Researcher: The target is the flagellar assembly factor FliW from Microbacteriaceae.
Target sequence: MNLTFIAPPPGFDPHTVFDLTTVEGAAGLYTLEDVDGADLRLFLVAPQLFVPDYSPELTTEHFAPLGAADASDVDVFVVASIEDGAPVVNLLAPILVNPSTLSATQVILDEKDWPLRAELIRPAA
Starting nanobody, numbered straight along the chain: QVQLVESGGGSVQAGGSLRLSCAASGNIDSIAAMGWFRQAPGKEREGVAALSTDDGSTYYADSVKGRFTVSLDNAKNTVYLQMNSLKPEDTALYYCAASSWDPNVLFGYPELVSYWGQGTQVTVSA

The predicted pose of the binder on its target:
Amino acid sequence: MNLTFIAPPPGFDPHTVFDLTTVEGAAGLYTLEDVDGADLRLFLVAPQLFVPDYSPELTTEHFAPLGAADASDVDVFVVASIEDGAPVVNLLAPILVNPSTLSATQVILDEKDWPLRAELIRPAA
Amino acid sequence: QVQLVESGGGSVQAGGSLRLSCAASGNIDSIAAMGWFRQAPGKEREGVAALSTDDGSTYYADSVKGRFTVSLDNAKNTVYLQMNSLKPEDTALYYCAASSWDPNVLFGYPELVSYWGQGTQVTVSA
């Protein structure tokens, strides 16, 4: 899926165009790669599979710039990384994707104390 | 923290066999996959073999299928790489790796490797 971010994600200036790709054999894990070069890639997680209690409240200010009419029109992803050997996700700053417009943005949530680093719990197979 | 210690590297003639060992210690319960990477001079590090610590499923690079076998001894927390029918192209520094992700993720995405060993040299002469 080729996505256009409405502004470069933090650390990726000036890049706004990325490929979001599923990781084969790892449901809910994705790569986000700059289309012009492979300088750096991010790993994203669909949080409903790994963090079932994560329910961010999205506002019109979050989703309207993506051309969405309400929160149900966007998909939510969180950035994953490895910290001290453990997989962690950033629940404070999800990435929002409108699959109809292929636009994306990263937002910072401020209405609840979502952690910047949360350890993943792997679902039972 | 997990520590990985490789052993068993060395020199062998083409057609020979070697067995690498990787002993894991520390908080190993968090590990879902273990495996082996290699790096030949002037080349990128590549996945060789991986296994799931949950169900024992194994994954291999096409270049080693049928010749290499990865296995785990749970009692010793040791992963092995049995390398048979060795070729000069198998010459590389071999690294043990461990990850909290599934073995195909470990195999394909070294950025998601949680722990690396120091490496053990394998040299295959013609």
The structures and the effects of every swap are computed, the effects from scoring the interface, and none of it is measured in an experiment.

Researcher: The first step makes four swaps in the binder's CDR3 loop: Tyr109 to Gln, Glu111 to Trp, Leu112 to Tyr and Tyr115 to Asn. We need to decide which designs to keep, so should this variant bind FliW worse than the running best, which is still the starting design?

Modeller: Yes, worse, by the prediction, so the start stays the running best. There, Tyr109 packs on target Val23, Thr31, Arg41 and Phe43, Glu111 forms a salt bridge with Arg41 and also lies on Phe43, Leu112 covers Phe43, and Tyr115 rests on Gly85. The variant has no pose reliable enough to show what replaces these. One likely factor is charge: neutral Trp cannot pair with Arg41 as Glu does. The four swaps came together, so the blame can't be divided.

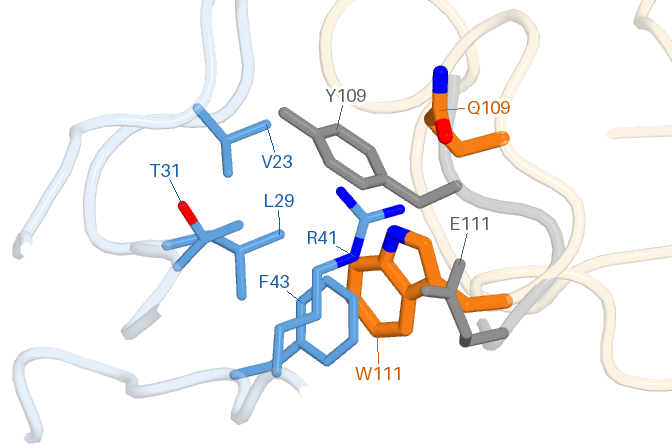
Tyr109 to Gln and Glu111 to Trp laid onto the earlier design's pose, with the old side chains gray, the new ones orange and target residues Val23, Leu29, Thr31, Arg41 and Phe43 blue. Throughout, dashed lines are the polar contacts of just the one model drawn; only those that persist from model to model count as bonds in the text.

Researcher: Suppose the running best acquires Ser100 to Tyr, Gly108 to Asp and Tyr109 to Val, all in CDR3. Which direction would binding move?

Modeller: Downward, most likely; the variant is predicted to be worse and is dropped. Before the swaps, Ser100 packs on target Pro87, Gly108 just reaches Arg41, and Tyr109 covers its patch of Val23, Thr31, Arg41 and Phe43. Again the new pose can't be trusted in detail. Val is much smaller than Tyr, so it probably fills that patch less well, though the other two swaps may matter too.

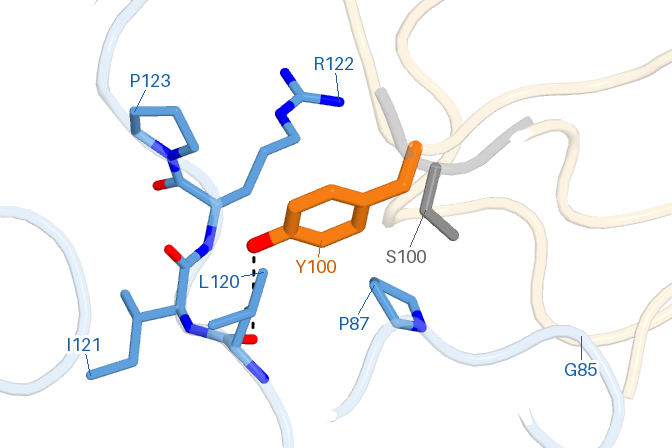
Ser100 to Tyr, near target residues Gly85, Pro87, Leu120, Ile121, Arg122 and Pro123.

Researcher: Next come Asp102 to Ala, Asn104 to Ile and Leu106 to Ile, also in CDR3. Does this make the binder a weaker one?

Modeller: Not weaker; stronger, in the prediction, and all three swaps are carried forward. Asn104 gives up a side-chain hydrogen bond to the backbone of target Glu24, and Ile104 packs on neighboring Gly25 instead. Residue 102 stays at the edge of Gly25, while residue 106 has no lasting contact before or after. Perhaps nonpolar packing by Ile104 more than repays the lost hydrogen bond, but no variant isolates it.

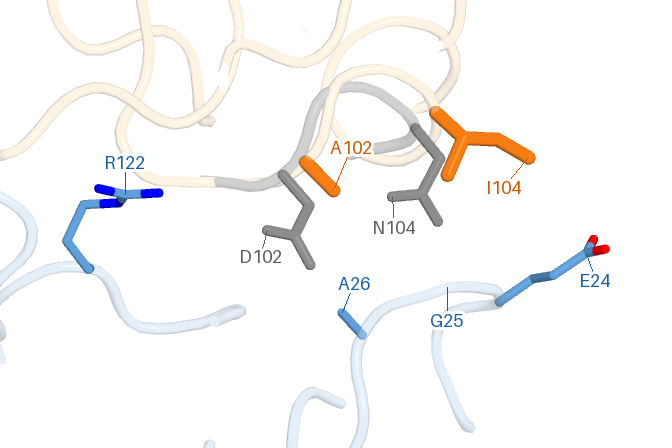
Asp102 to Ala and Asn104 to Ile, with target residues Glu24, Gly25, Ala26 and Arg122.

Researcher: Now two swaps on that new running best: Tyr109 to Phe and Tyr115 to Asp. Should we expect it to bind worse?

Modeller: Yes, far worse than the running best, as modelled, so neither is kept. Tyr109 was on Val23, Thr31, Arg41 and Phe43 of the target, and Tyr115 on Gly85; the variant's own contacts can't be read with confidence. Phe109 keeps the ring and loses only the hydroxyl, whereas Asp115 trades an aromatic side chain for a small charged one. The second looks the harsher change, but that is an inference, since the two were not separated.

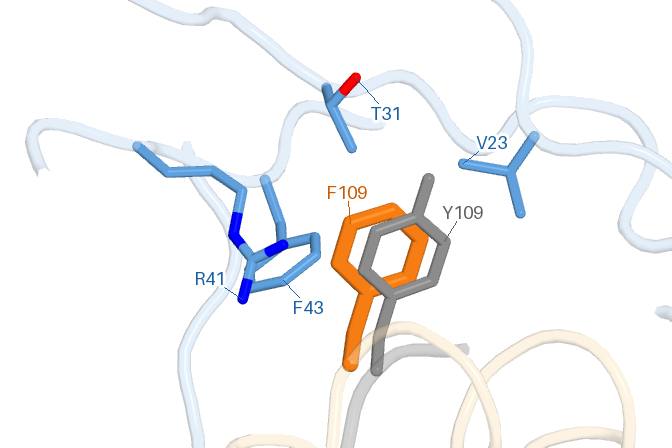
Tyr109 to Phe, facing target residues Val23, Thr31, Arg41 and Phe43.

Researcher: If the running best instead takes Asp29 to Val and Ser30 to Asp in CDR1, Thr53 to Asp in CDR2 and Tyr109 to Gly in CDR3, where does binding go?

Modeller: Downward, and by a large margin, according to the prediction; the running best is unchanged. It has a hydrogen bond from the backbone of residue 29 to target Arg122, with Ser30 and Thr53 just within reach of the same Arg, plus the Tyr109 packing. No dependable pose shows what survives. Gly109 has no side chain to cover the patch around Phe43, which probably hurts, even with two new acidic residues placed near a positive Arg.

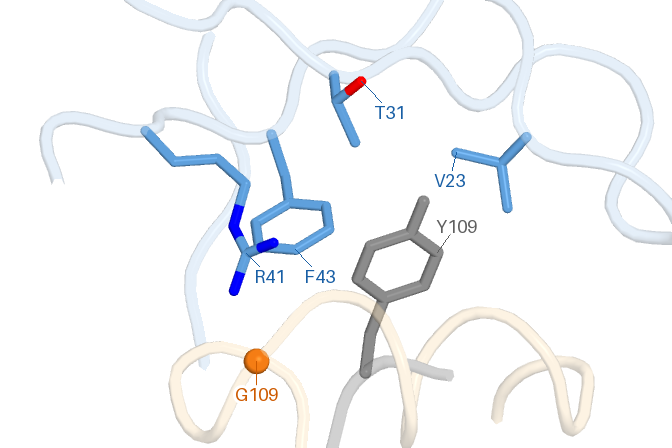
Tyr109 to Gly, at target residues Val23, Thr31, Arg41 and Phe43.

Researcher: I wonder whether Asp29 to Ser and Ser30 to Gly in CDR1, with Tyr115 to Phe in CDR3, give a weaker binder.

Modeller: Not weaker, just about equivalent in the prediction, and with no gain the running best stays as it was. The backbone hydrogen bond from residue 29 to target Arg122 disappears, and so does residue 30's slight contact there. Phe115 still packs on Gly85 as Tyr115 did, and the binder's Val105 now also meets target Ala26. The contacts at Arg122 may therefore contribute little, or other changes may offset their loss.

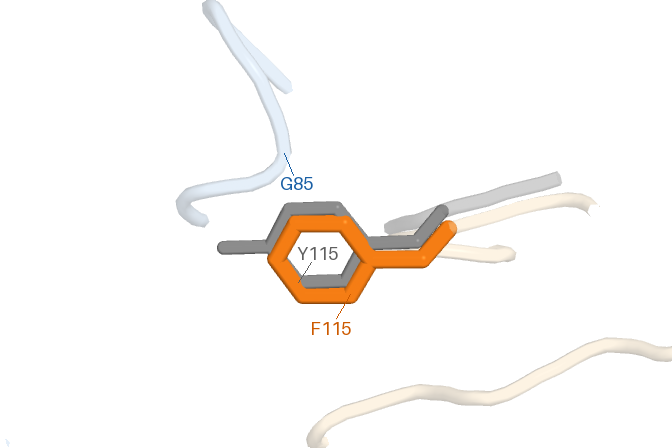
Tyr115 to Phe, beside target residue Gly85.

Researcher: The next step tries Tyr115 to Phe again, now with Ile28 to Thr and Ala33 to Ile in CDR1 and Gly108 to Arg in CDR3. Worse than the running best?

Modeller: No, it should bind better, so all four swaps are carried forward. Phe115 keeps the packing on target Gly85, and residues 28, 33 and 108 have no steady contact before or after. Around them, Ser100 gains a side-chain hydrogen bond to the backbone of Gly85, and Trp101 picks up Ala80 while losing Phe50. Less helpfully, the binder's framework Glu44 now sits close to target Asp39, which has the same charge. The new hydrogen bond may help, but the contacts don't show which swap brings the gain.

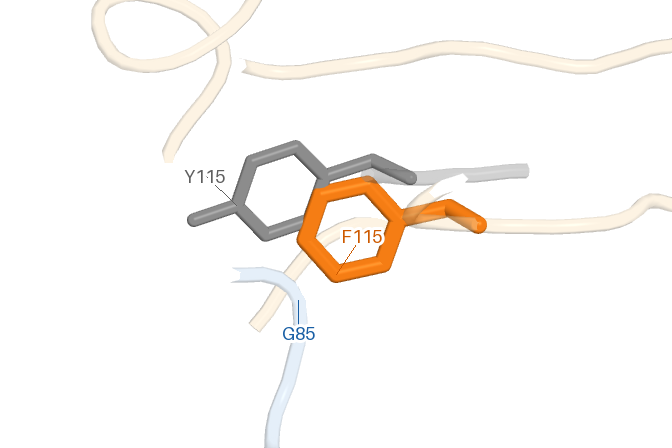
Tyr115 to Phe with its new partner swaps in the design, again beside target residue Gly85.

Researcher: And if the running best acquires Ser100 to Phe, Trp101 to Phe and Ala102 to Gly, all in CDR3?

Modeller: Binding most likely moves downward, so the swaps are not kept. Phe100 loses the hydrogen bond to Gly85 but packs on target Pro87, Leu120, Ile121 and Arg122. Trp101 had covered Leu29, Val45, Ala80, Pro87 and Leu120; Phe101 keeps only Leu29 and Pro87. Residue 102 has no steady contact either way. Nearby, Pro103 leaves Ala26 and Val105 leaves Gly25. A plausible reading is that Phe is too small to span the surface Trp covers.

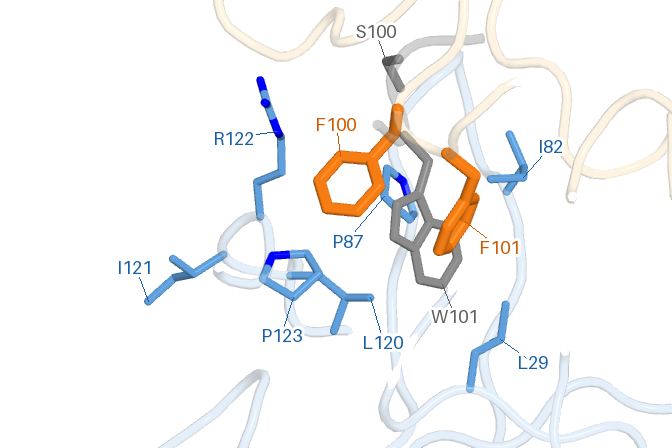
Ser100 to Phe and Trp101 to Phe, with target residues Leu29, Ile82, Pro87, Leu120, Ile121, Arg122 and Pro123.

Researcher: Does changing Pro110 to Lys, Glu111 to Thr and Leu112 to Met in CDR3 make this a weaker binder?

Modeller: Yes, a far weaker one by the prediction, and the running best stands. Pro110 only grazes target Arg41, but Glu111 forms the salt bridge with it and packs on Phe43, which Leu112 also covers. The variant's pose is too uncertain to list new contacts. Charge offers a likely reason: Thr removes the partner of Arg41, and Lys adds a second positive charge nearby. Met112's share can't be told.

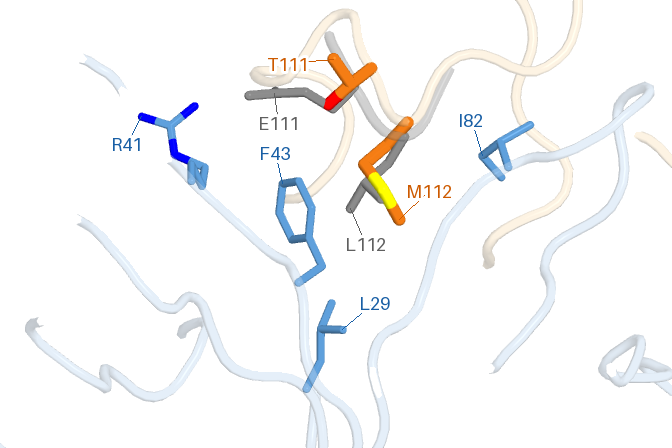
Glu111 to Thr and Leu112 to Met, with target residues Leu29, Arg41, Phe43 and Ile82.

Researcher: Two swaps now: Ala32 to Lys in CDR1 and Ser99 to Met at the start of CDR3. Should we expect worse binding than the running best?

Modeller: No, better binding is predicted, and both swaps are carried forward. Neither position has a steady target contact before or after, so the contacts don't explain the gain. Any effect would have to be indirect, and nothing here shows what it is.

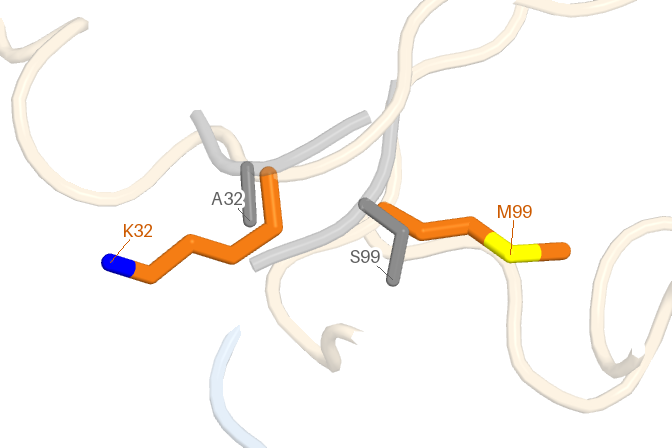
Ala32 to Lys and Ser99 to Met, with no target residue close enough to be drawn.

Researcher: Say the running best takes Lys32 to Ala, Ile104 to Asn and Phe115 to Tyr, which all restore starting residues, plus Ser100 to Ala. Which way does binding move?

Modeller: Downward, most likely, and a long way, so none is adopted. Ala100 loses the side-chain hydrogen bond to the backbone of target Gly85 and only brushes Gly85, Pro87 and Arg122. Tyr115 has just a light touch on Asp84 and Gly85, where Phe115 packed firmly. Ala32 gains Arg122 and Ile106 gains Leu29, while residue 104 has no steady contact either way. Ala has no hydroxyl to replace Ser's, which may be part of the loss, but four swaps share it.

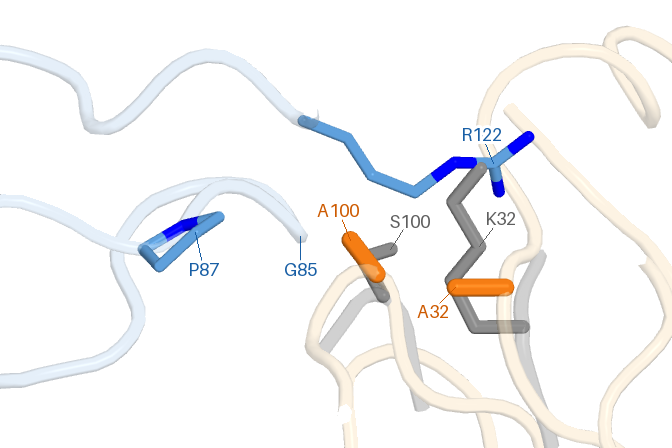
Lys32 to Ala and Ser100 to Ala, with target residues Gly85, Pro87 and Arg122.

Researcher: Would Asp54 to Glu in CDR2, with Ser100 to Phe, Trp101 to Phe and Pro103 to Leu in CDR3, weaken the binder?

Modeller: Yes, the model expects a far weaker binder, and the running best is kept. Phe100 packs on target Gly85 but gives up the hydrogen bond. Phe101 holds Pro87 and Leu120 and adds Arg122, yet loses Leu29, Val45 and Ala80. Leu103 keeps Ala26 and also reaches Arg122, and residue 54 has no steady contact before or after. As before, the smaller ring at 101 probably leaves nonpolar surface uncovered, though it is not tested alone.

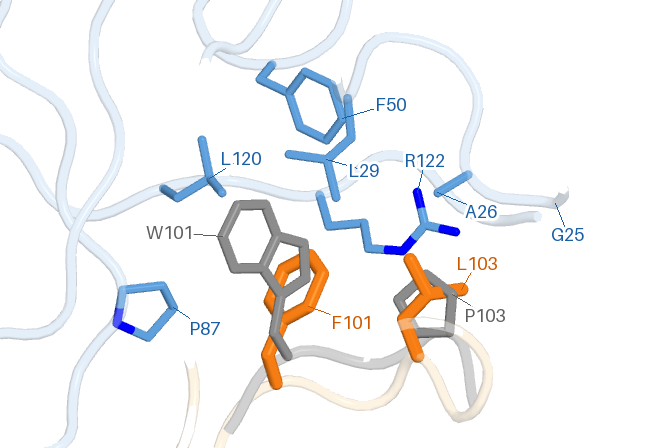
Trp101 to Phe and Pro103 to Leu, with target residues Gly25, Ala26, Leu29, Phe50, Pro87, Leu120 and Arg122.

Researcher: Position 103 comes up again, as Pro103 to Ile, alongside Ala102 to Asp and Phe107 to Ser in CDR3. Is this one worse than the running best?

Modeller: No, it should bind better, and all three swaps are carried forward. Pro103 packed on target Ala26; Ile103 packs on Phe50 instead. Leu112, itself unchanged, adds Ile82 to its contact with Phe43. Residues 102 and 107 make no steady contact before or after. Nonpolar Ile against an aromatic ring is a reasonable source of the gain, but the swaps were not separated.

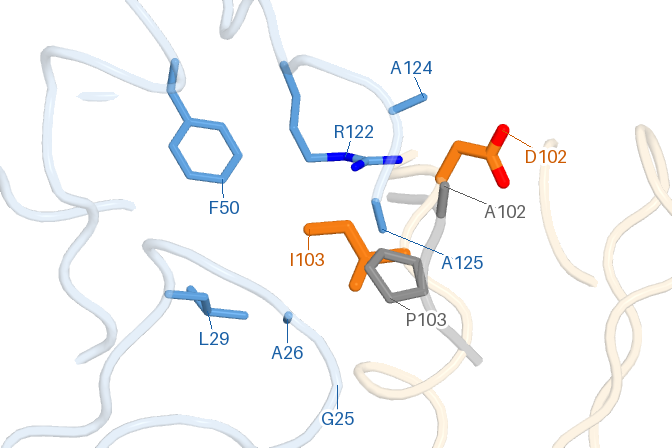
Ala102 to Asp and Pro103 to Ile, with target residues Gly25, Ala26, Leu29, Phe50, Arg122, Ala124 and Ala125.

Researcher: If that running best acquires Asp102 to Trp and Leu112 to Tyr, where would binding go?

Modeller: Sharply downward, in the prediction, so neither is kept. Yet Trp102 gains a broad set of target contacts: Phe50, Leu120, Ile121, Arg122 and Pro123. The binder's Asp54 also forms a salt bridge with Arg122. Against that, Tyr112 keeps Phe43 but loses Ile82, and Tyr109 lets go of Thr31. Perhaps the bulky Trp disturbs better packing elsewhere; the count of neighbors alone would suggest the opposite result.

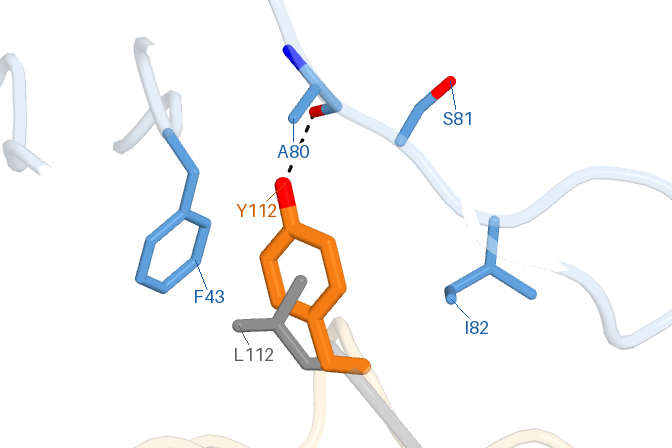
Leu112 to Tyr, with target residues Phe43, Ala80, Ser81 and Ile82.

Researcher: Do Leu112 to Val and Phe115 to Asn make it a weaker binder?

Modeller: Yes, far weaker, as computed, and the running best holds. Val112 stays on target Phe43 but no longer reaches Ile82, and Asn115 loses Gly85 altogether. The neighbors shift too: Trp101 gains Phe43 and Ile82 but leaves Val45, Ile103 trades Phe50 for Leu29, and Val105 loses Gly25. Both new side chains are smaller, which likely leaves gaps, though the two effects can't be split.

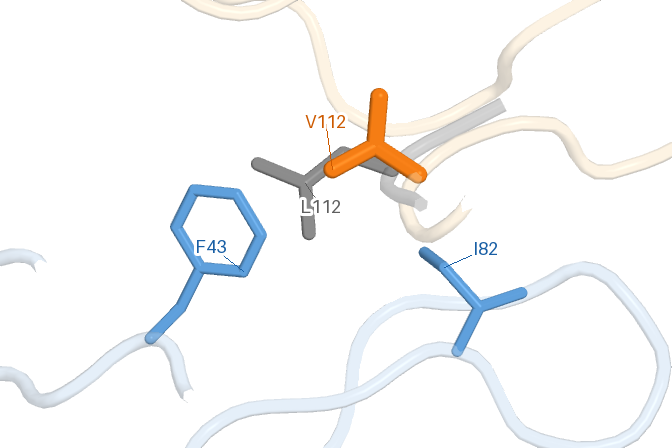
Leu112 to Val, with target residues Phe43 and Ile82.

Researcher: What about Trp101 to Ile, Ile103 to Gln, Val105 to Ile and Leu112 to Phe? Should it bind worse than the running best?

Modeller: Yes, far worse is the prediction, and nothing is carried forward. Trp101 spans target Leu29, Val45, Phe50, Ala80, Pro87 and Leu120; Ile101 keeps only Pro87. Gln103 moves from Phe50 to Arg122. Ile105 keeps Gly25 and Ala26, and Phe112 keeps Phe43 and Ile82 while adding Leu29, but Tyr109 loses Thr31. The shrinkage at 101 is the most visible loss and a likely contributor.

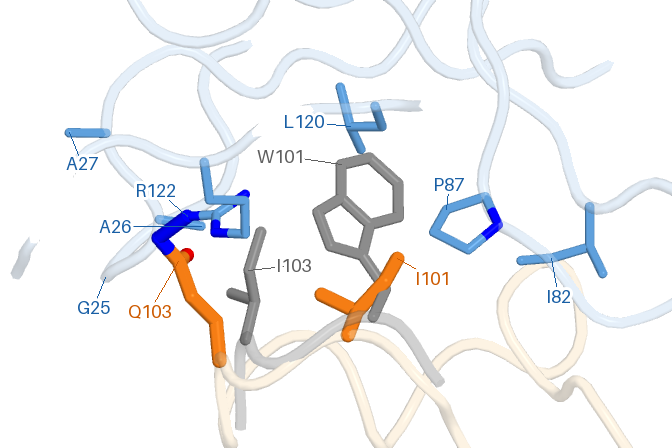
Trp101 to Ile and Ile103 to Gln, with target residues Gly25, Ala26, Ala27, Ile82, Pro87, Leu120 and Arg122.

Researcher: Suppose only Ser100 to Phe and Leu112 to Phe go into the running best. Up or down?

Modeller: Down, most likely, and far down, so the running best stays. Phe100 packs on target Gly85 but loses the hydrogen bond to its backbone. Phe112 holds both Phe43 and Ile82, so its own contacts don't explain the drop. Around them, Trp101 loses Val45, Ile103 loses Phe50 and Tyr109 loses Val23. Two added rings may crowd the loop, though that is only an inference.

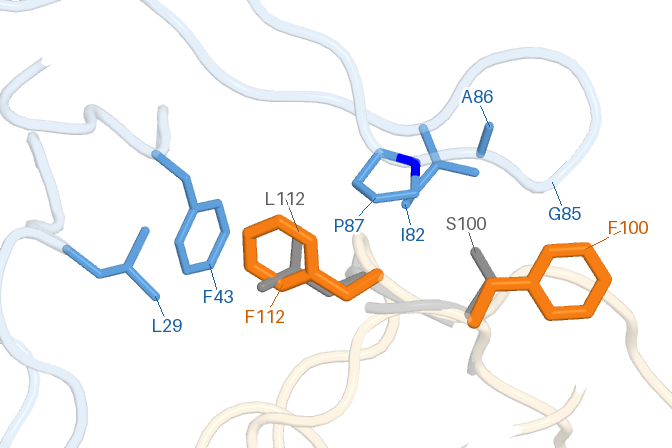
Ser100 to Phe and Leu112 to Phe, with target residues Leu29, Phe43, Ile82, Gly85, Ala86 and Pro87.

Researcher: Which design is the overall best, then?

Modeller: The one that took Ala102 to Asp, Pro103 to Ile and Phe107 to Ser on top of the earlier gains. It is predicted to bind far better than the start, with a confidently modelled interface.
Best design: QVQLVESGGGSVQAGGSLRLSCAASGNTDSIKIMGWFRQAPGKEREGVAALSTDDGSTYYADSVKGRFTVSLDNAKNTVYLQMNSLKPEDTALYYCAAMSWDIIVISRYPELVSFWGQGTQVTVSA

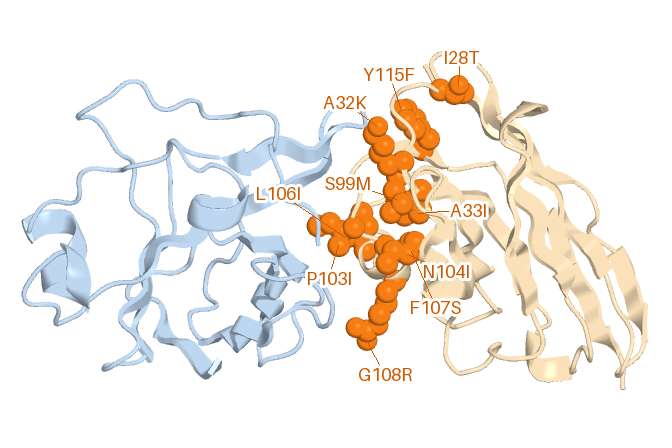
The whole complex, with the target pale blue, the binder pale orange and the side chains that differ from the start shown as orange spheres.

Researcher: What does this target want from a binder?

Modeller: The predictions favor a CDR3 that lays nonpolar side chains over FliW's exposed nonpolar surface and adds a few well-placed polar contacts. Most swaps came in groups, so these are leanings rather than rules.

At 101, keep Trp, which reaches from Leu29 to Leu120; sets with Phe or Ile there all came out worse. At 109, keep Tyr for the patch of Val23, Thr31, Arg41 and Phe43; Gln, Val, Phe and Gly all appeared in losing sets. At 112, Leu suits Phe43 and Ile82, and Tyr, Met, Val and Phe never appeared in a gain, even where contacts survived.

At 111, an acidic Glu answers Arg41; the sets with Trp or Thr lost. At 100, a small Ser that can hydrogen-bond to Gly85's backbone is favored over Ala, Phe or Tyr. Ser114 makes the same kind of bond but was never varied.

At 115, an aromatic residue fits against Gly85. Phe is in the best design, while Asp and Asn came with losses. At 103, Ile on Phe50 looks better than Leu or Gln, and at 105, Val already sits well on Gly25 and Ala26. Ile104 arrived with a gain, but has no steady contact in later designs, so its role is unclear.

Avoid shrinking the large side chains, removing the charge facing Arg41, or adding bulk just to collect contacts, as the set with Trp102 warns. The binder's Glu44, near Asp39 of like charge, is a possible weak spot that no swap has tested.